Changing a minibinder against a calcium-binding protein from Nostocales

The target is a calcium-binding protein from Nostocales, with the sequence: MGWYYYLDDRLHFPFQAKWISRKRPEGRDVEVIEMSPEDDCLHDMFVEVRYQEGTVDDIFSARLSEINPIDVNEETAEAVADWHYWVAQGYEF

The starting minibinder is: SEMEKKIKEMDKMLDIMEKILKAAGDKKLLKDLKKFRKDLEMLKKMMNEDARGPKAIMRVLSVTLKYLFKEVEKVYEKKYGKSLLNQ

This is the structural model for those sequences.
Amino acid sequence: MGWYYYLDDRLHFPFQAKWISRKRPEGRDVEVIEMSPEDDCLHDMFVEVRYQEGTVDDIFSARLSEINPIDVNEETAEAVADWHYWVAQGYEF
Amino acid sequence: SEMEKKIKEMDKMLDIMEKILKAAGDKKLLKDLKKFRKDLEMLKKMMNEDARGPKAIMRVLSVTLKYLFKEVEKVYEKKYGKSLLNQ
């Protein structure tokens, strides 16, 4: 299914988000810059994020399932929520 | 319903695209079309089960079909030397 193309088309980059997981329940404030390359998204959806705190300025790939958007437009919110729903259902992509 | 109308439109577009791809002998895009038809059948089955699921799938399929159609346009232009696009 065309999840990569859908997410790349609908997500309005850049946007602010919390990067949250079971290991990191308090989250980290990140800026989501773009989709990771399609070749990196064969088994999961990844986004490139920028983390800035103090003198730290780092860019890395994060799982979209661990990204919670902050104050984004409806189209971005809907697309992220669609992916989270798909992952929560355990569907193959 | 509106979703049923969109599905019928997708089916019609897929039929046109399939004819173009068969005439051009493009086996790779015909395989992609078959995969899209399978995903569309999944949507049809889901329409009675969960309101959020069908809407999410419809959004994904709509974007996917847009990109597939762009590839079919390229195949058509290569074979016939003219634009398929008609708005």
């Amino acid at each position: 299914m065309g999840w990569y193309y859908y997410l790349d088309d609908r997500l309005h980059f850049p946007f602010q988000a919390k990067w949250i997981s079971r290991k990191r329940p308090e989250g980290r404030d990140v800026e989501v810059i773009e989709m990771s390359p399609e070749d990196d998204c064969l088994h999961d959806m990844f986004v490139e994020v920028r983390y800035q705190e103090g003198t730290v300025d780092d860019i890395f790939s994060a799982r979209l399932s661990e990204i919670n958007p902050i104050d984004v437009n409806e189209e971005t919110a809907e697309a992220v929520a669609d992916w989270h729903y798909w992952v929560a259902q355990g569907y193959e992509f | 319903s509106e979703m049923e109308k969109k599905i019928k439109e997708m089916d019609k577009m897929l039929d046109i695209m399939e004819k173009i791809l068969k005439a051009a002998g493009d086996k790779k895009l015909l395989k992609d079309l078959k995969k899209f038809r399978k995903d569309l059948e999944m949507l049809k089955k889901m329409m009675n089960e969960d309101a959020r699921g069908p809407k999410a799938i419809m959004r994904v399929l709509s974007v996917t079909l847009k990109y597939l159609f762009k590839e079919v346009e390229k195949v058509y232009e290569k074979k016939y030397g003219k634009s398929l696009l008609n708005q």

All structures and outcomes here are computed, so every shift in binding is a prediction rather than a measurement.

Problem: What does E49A/Y67K do to the starting binder, our first incumbent?

Solution: The modelled interface holds about level, and the incumbent stays. Binder position 49 has no steady target contact with either side chain, and Lys67 lies against the target's Tyr5 as Tyr67 does. The binder's Asp39 loses target Met1, and its Lys66 loses a salt bridge to target Asp9, at no evident net cost.

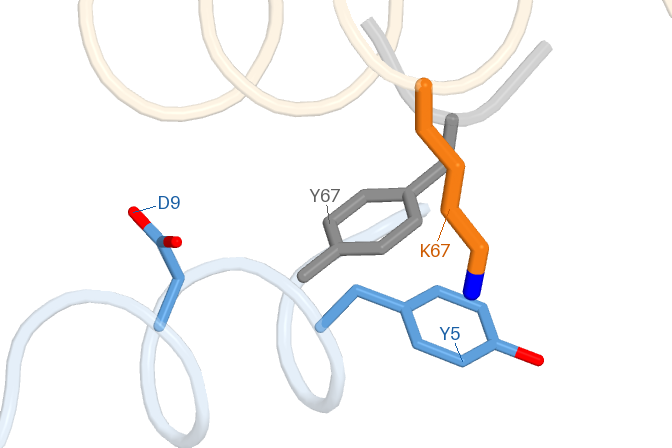
Y67K beside target Tyr5 and Asp9, with the old side chain gray, the new one orange and target residues blue. Each close-up shows one of several predicted models, with close polar atoms joined by dashes; the discussion ignores those that don't recur across predictions.

Problem: How does the candidate R52L/K66R fare?

Solution: It is predicted to destabilize the complex greatly. In the incumbent, Arg52 forms a salt bridge with target Asp82, hydrogen-bonds to the backbone of Ala81 and rests against Ala81 and Tyr85. Leucine can make neither polar link, a plausible cause, although two changes come together and the candidate has no reliable pose.

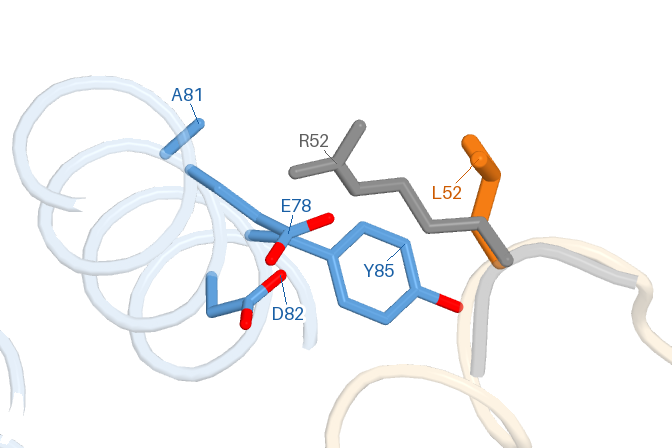
R52L laid onto the incumbent's pose, with target Glu78, Ala81, Asp82 and Tyr85.

Problem: What about R52K/V60R?

Solution: The modelled interface deteriorates sharply, leaving the binder's placement uncertain. Lysine keeps the charge at binder position 52 but lacks arginine's broad hydrogen-bonding head. The binder's Val60 nestles among target Met1, Gly2, Trp3 and Tyr6, where a long, charged arginine probably fits poorly. Either change could be responsible.

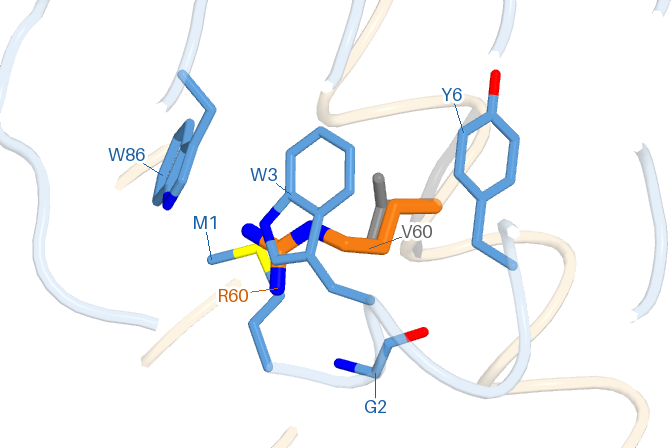
V60R laid onto the incumbent's pose, with target Met1, Gly2, Trp3, Tyr6 and Trp86.

Problem: What does K66R do alone?

Solution: Predicted stability is essentially unchanged, so the change is set aside. The binder's Arg66 keeps the salt bridge to target Asp9 but sits near the like-charged Arg10, while binder Met42 loses touch with target Met1. This neutral result points to R52L as the likelier culprit in the earlier pair.

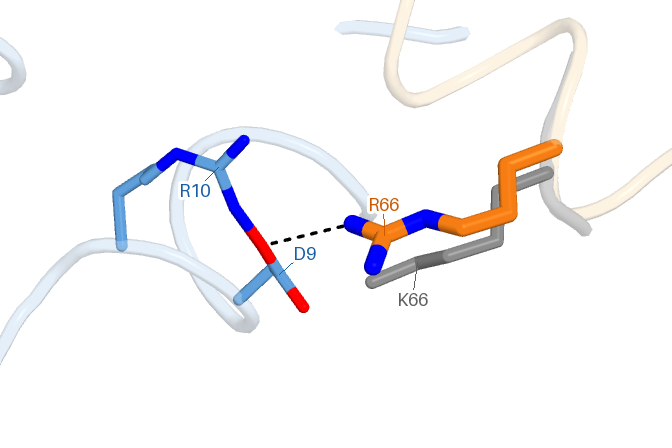
K66R with target Asp9 and Arg10.

Problem: How does K19A/M42F compare with the incumbent?

Solution: It is predicted to stabilize the complex and becomes the incumbent. Position 19, in the binder's first helix, makes no lasting target contact before or after. In the second helix, Met42 touches target Met1 and Trp86, whereas Phe42 touches only Trp86. A rigid aromatic ring may suit that tryptophan better than a flexible methionine, but the gain belongs to the pair.

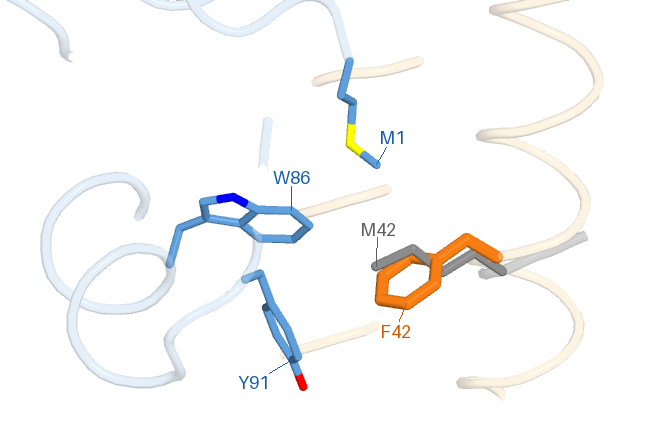
M42F with target Met1, Trp86 and Tyr91.

Problem: What follows from T64N, in the binder's third helix?

Solution: The modelled interface is about as good as before, and the incumbent stands. Asn64 keeps threonine's contact with target Gly2 and adds a hydrogen bond to its backbone, while binder Val60 loses Gly2. A new hydrogen bond need not pay, perhaps because both partners give up water to form it.

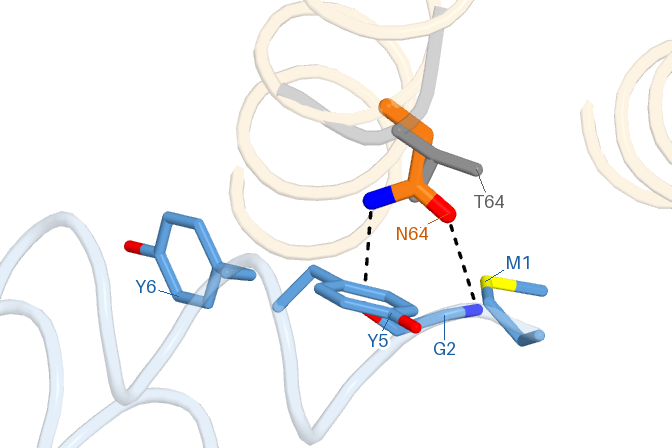
T64N with target Met1, Gly2, Tyr5 and Tyr6.

Problem: And T64Y/K66R?

Solution: Predicted binding hardly moves, and neither change is kept. The larger Tyr64 reaches target Met1 and Tyr5 as well as Gly2, and Arg66 maintains the salt bridge to target Asp9. However, the binder's Tyr67, which touches and hydrogen-bonds to Asp9 in the current incumbent, loses both interactions. The gains and losses may cancel.

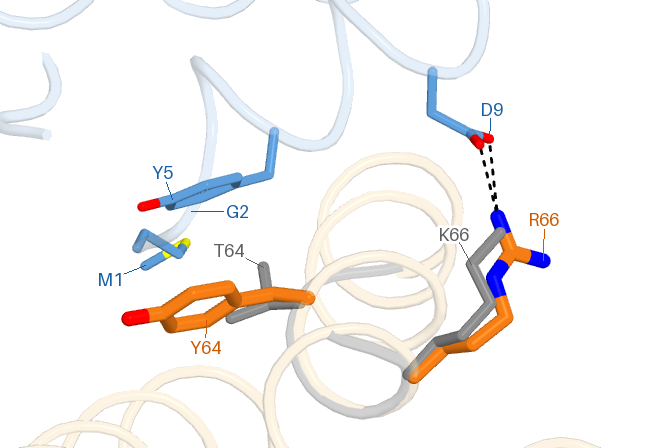
T64Y/K66R with target Met1, Gly2, Tyr5 and Asp9.

Problem: What is the effect of L65I, on the same helix?

Solution: The complex is predicted to be about as stable, so Leu65 stays. Neither isomer has a steady contact with the target. The salt bridge from binder Lys66 to target Asp9 disappears again without a clear penalty, suggesting that it contributes little.

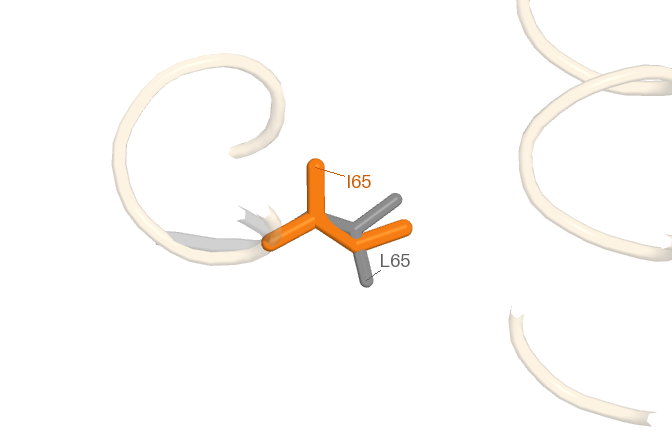
L65I, with no target residue close enough to draw.

Problem: How does V60I turn out?

Solution: The modelled interface deteriorates. Isoleucine keeps valine's branched, nonpolar character and adds just one carbon, so the space among target Met1, Gly2, Trp3 and Tyr6 may already be full. That would also fit the earlier candidate carrying arginine here, but without a trustworthy pose, crowding remains an inference.

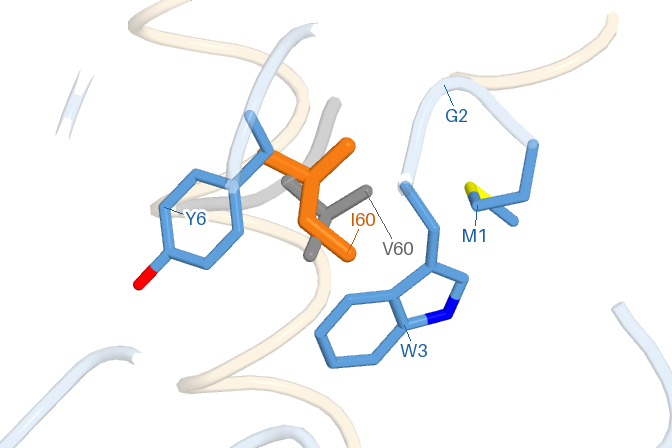
V60I with target Met1, Gly2, Trp3 and Tyr6.

Problem: What happens with A56Q?

Solution: The change is predicted to destabilize the complex severely. Ala56, one turn from Val60 on the binder's third helix, sets its methyl group against target Asp82. The candidate cannot be placed with confidence, but glutamine probably needs more room than this close approach allows, and might disturb the salt bridging around Asp82.

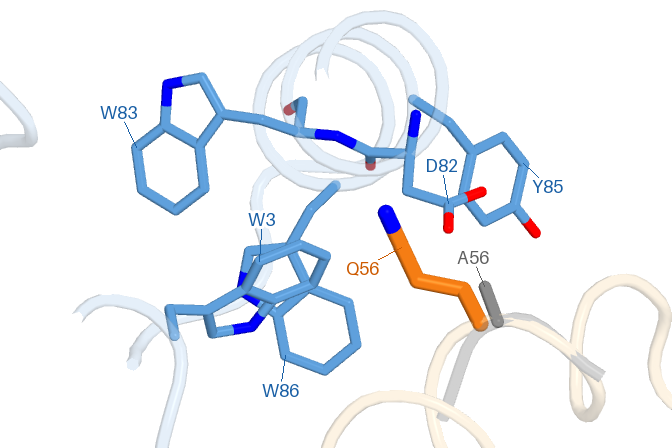
A56Q laid onto the incumbent's pose, with target Trp3, Asp82, Trp83, Tyr85 and Trp86.

Problem: Where does E49D/D50R lead?

Solution: The modelled interface deteriorates, and no dependable pose emerges. In the incumbent, Glu49 has no steady target partner, and Asp50, in the following loop, only grazes target Tyr85. Aspartate can accept a hydrogen bond from a tyrosine hydroxyl, and Asp50 does bond to Tyr85 in the starting design. A bulky, positive arginine may suit that spot less well, though its effect cannot be separated from E49D.

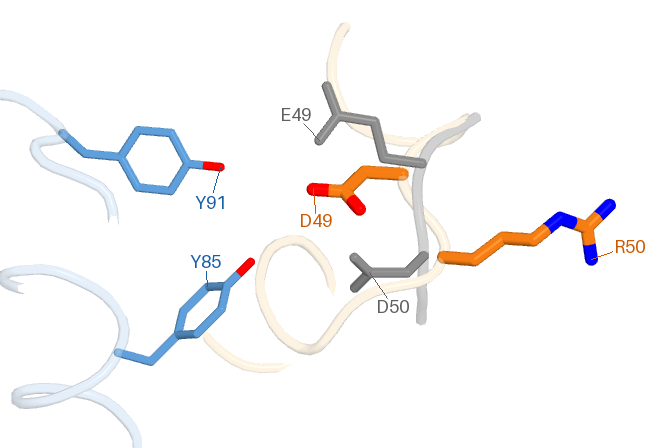
E49D/D50R with target Tyr85 and Tyr91.

Problem: What does V63R bring?

Solution: A large destabilization of the complex is predicted. Val63, on the binder's third helix, sits against target Tyr6 and Asp9. Arginine might seem a natural partner for Asp9, but it replaces a compact nonpolar group and could bring positive charge near target Arg10. Bulk or repulsion may be to blame; the pose is too uncertain to tell.

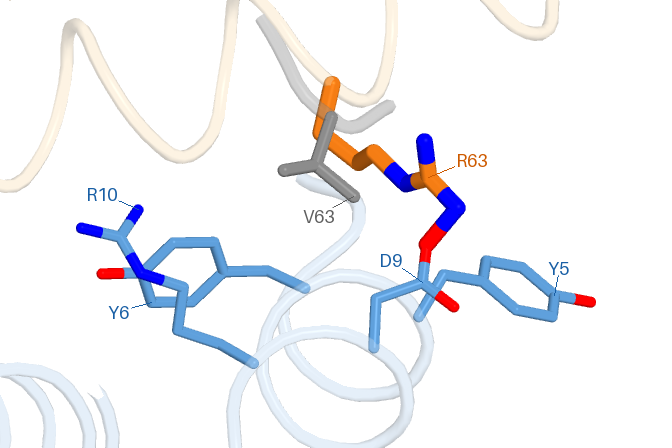
V63R with target Tyr5, Tyr6, Asp9 and Arg10.

Problem: How does D39S, in the binder's second helix, compare?

Solution: The modelled interface neither improves nor deteriorates appreciably, and Asp39 remains. Serine touches target Met1 just as aspartate does, so this contact appears not to need a negative charge.

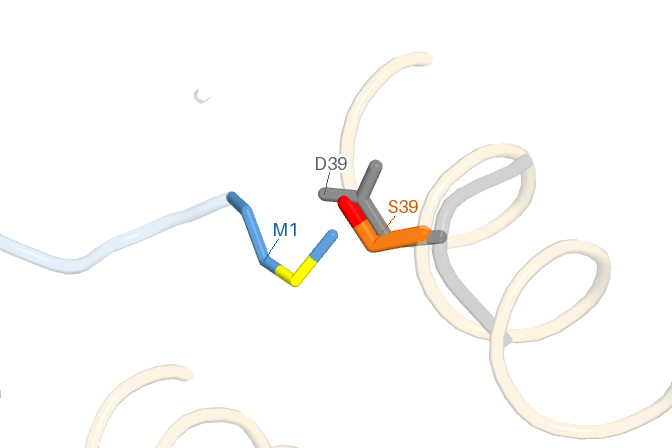
D39S with target Met1.

Problem: What comes of I57L, in the third helix?

Solution: The modelled interface improves, making this candidate the incumbent. Ile57 contacts target Met1 and Trp86, while Leu57 retains only Trp86, and binder Asp50 now settles against target Tyr85. Leucine has the same size but branches farther from the backbone, which may let the binder sit more comfortably on these aromatic residues.

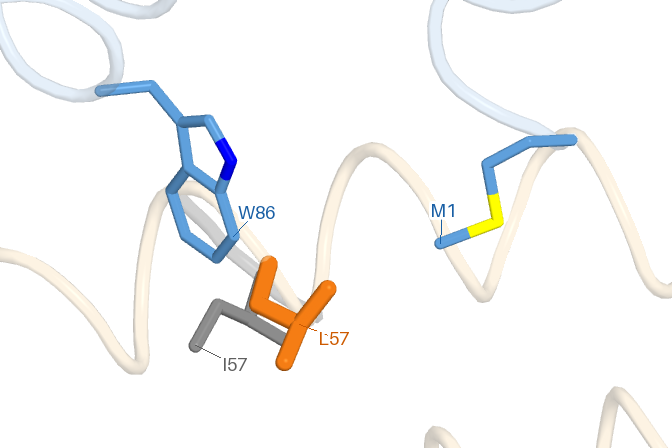
I57L with target Met1 and Trp86.

Problem: What about L84F, in the loop near the binder's end?

Solution: It is predicted to stabilize the complex and is carried forward. Neither leucine nor phenylalanine here makes a steady target contact, although binder Leu57 now reaches target Met1. An indirect effect on the binder's own packing is possible, but the contacts do not establish a cause.

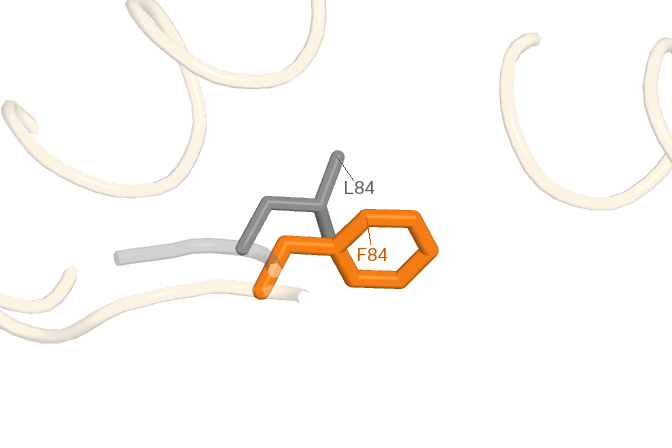
L84F, with no target residue near enough to show.

Problem: How does D11E/P54A fare?

Solution: The modelled interface improves, and both changes join the incumbent. Neither binder position, 11 in the first helix or 54 early in the third, engages the target before or after. Binder Arg52 does regain its salt bridge to target Asp82, which has lapsed since the starting design. Glutamate and alanine generally favor helices more than aspartate and proline, so the pair may steady the fold, but neither is tested alone.

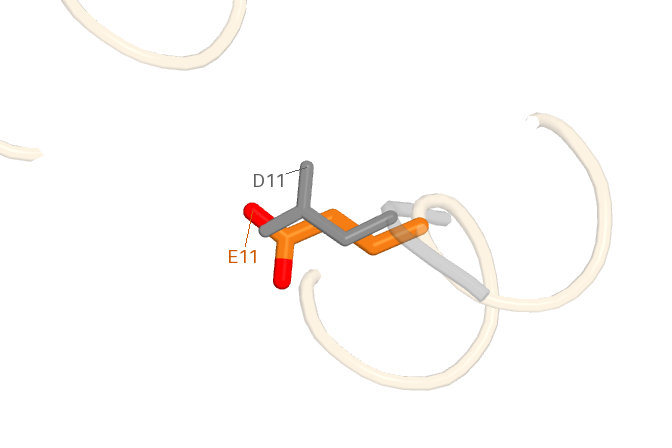
D11E, with no target residue within drawing range.

Problem: What does Y67K do by itself in this incumbent?

Solution: Predicted stability stays much the same, and Tyr67 is retained. The tyrosine touches and hydrogen-bonds to target Asp9, whereas lysine leans on target Tyr5, and binder Lys66 loses its salt bridge to Asp9 too. As with the first candidate, this end of the interface seems forgiving.

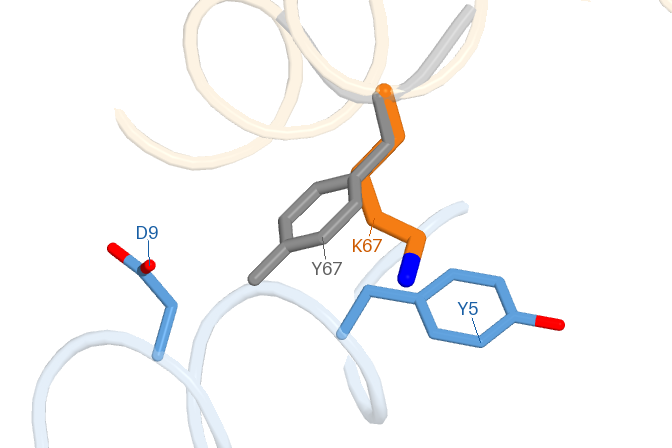
Y67K with target Tyr5 and Asp9.

Problem: What is the result of K35H, in the binder's second helix?

Solution: The modelled interface is little altered, and the incumbent stays. Lys35 merely brushes target Met1, and histidine makes no steady contact, so there is probably little to lose here.

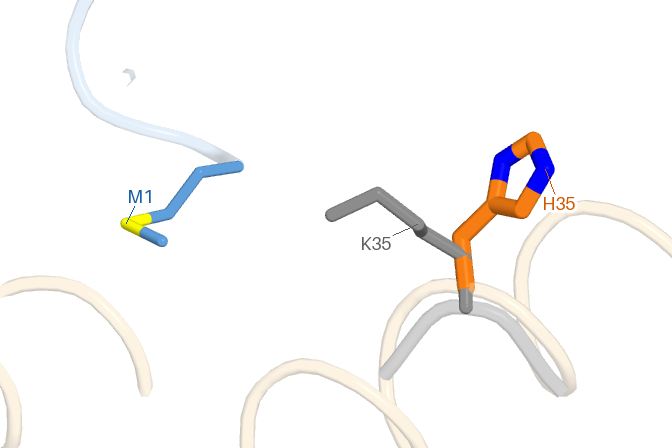
K35H with target Met1.

The best design overall carries D11E/K19A/M42F/P54A/I57L/L84F and is predicted to form a far more stable complex than the starting binder, with a confidently modelled interface. Its sequence is: SEMEKKIKEMEKMLDIMEAILKAAGDKKLLKDLKKFRKDLEFLKKMMNEDARGAKALMRVLSVTLKYLFKEVEKVYEKKYGKSFLNQ

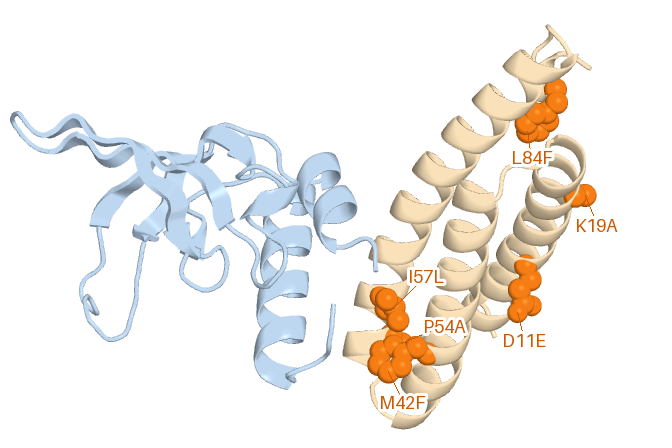
The whole final complex, with the target pale blue, the binder pale orange and side chains that differ from the start as orange spheres.

The predictions favor a binder whose third helix presents compact nonpolar side chains: Ala56 against target Asp82, Val60 against Gly2, Trp3 and Tyr6, and Val63 against Tyr6 and Asp9. Larger hydrophobic residues belong around the target's Trp86, which the binder covers with Phe42, Met46 and Leu57, leucine being preferred to isoleucine at 57.

Around that core, the favored design supplies polar partners. Binder Arg52 pairs with target Asp82, binder Arg59 (never varied) pairs with Glu78 and Asp82, and binder Asp50 hydrogen-bonds to target Tyr85 and Tyr91. Binder positions 39, 64, 66 and 67 tolerate the alternatives tried without benefit, while changes with no direct contact, such as L84F and D11E/P54A, can improve predicted binding.

The predictions argue against added bulk at binder positions 56, 60 and 63, especially long polar or charged side chains. Less certainly, since the evidence comes from paired changes, they also argue against replacing Arg52 or reversing the charge of Asp50.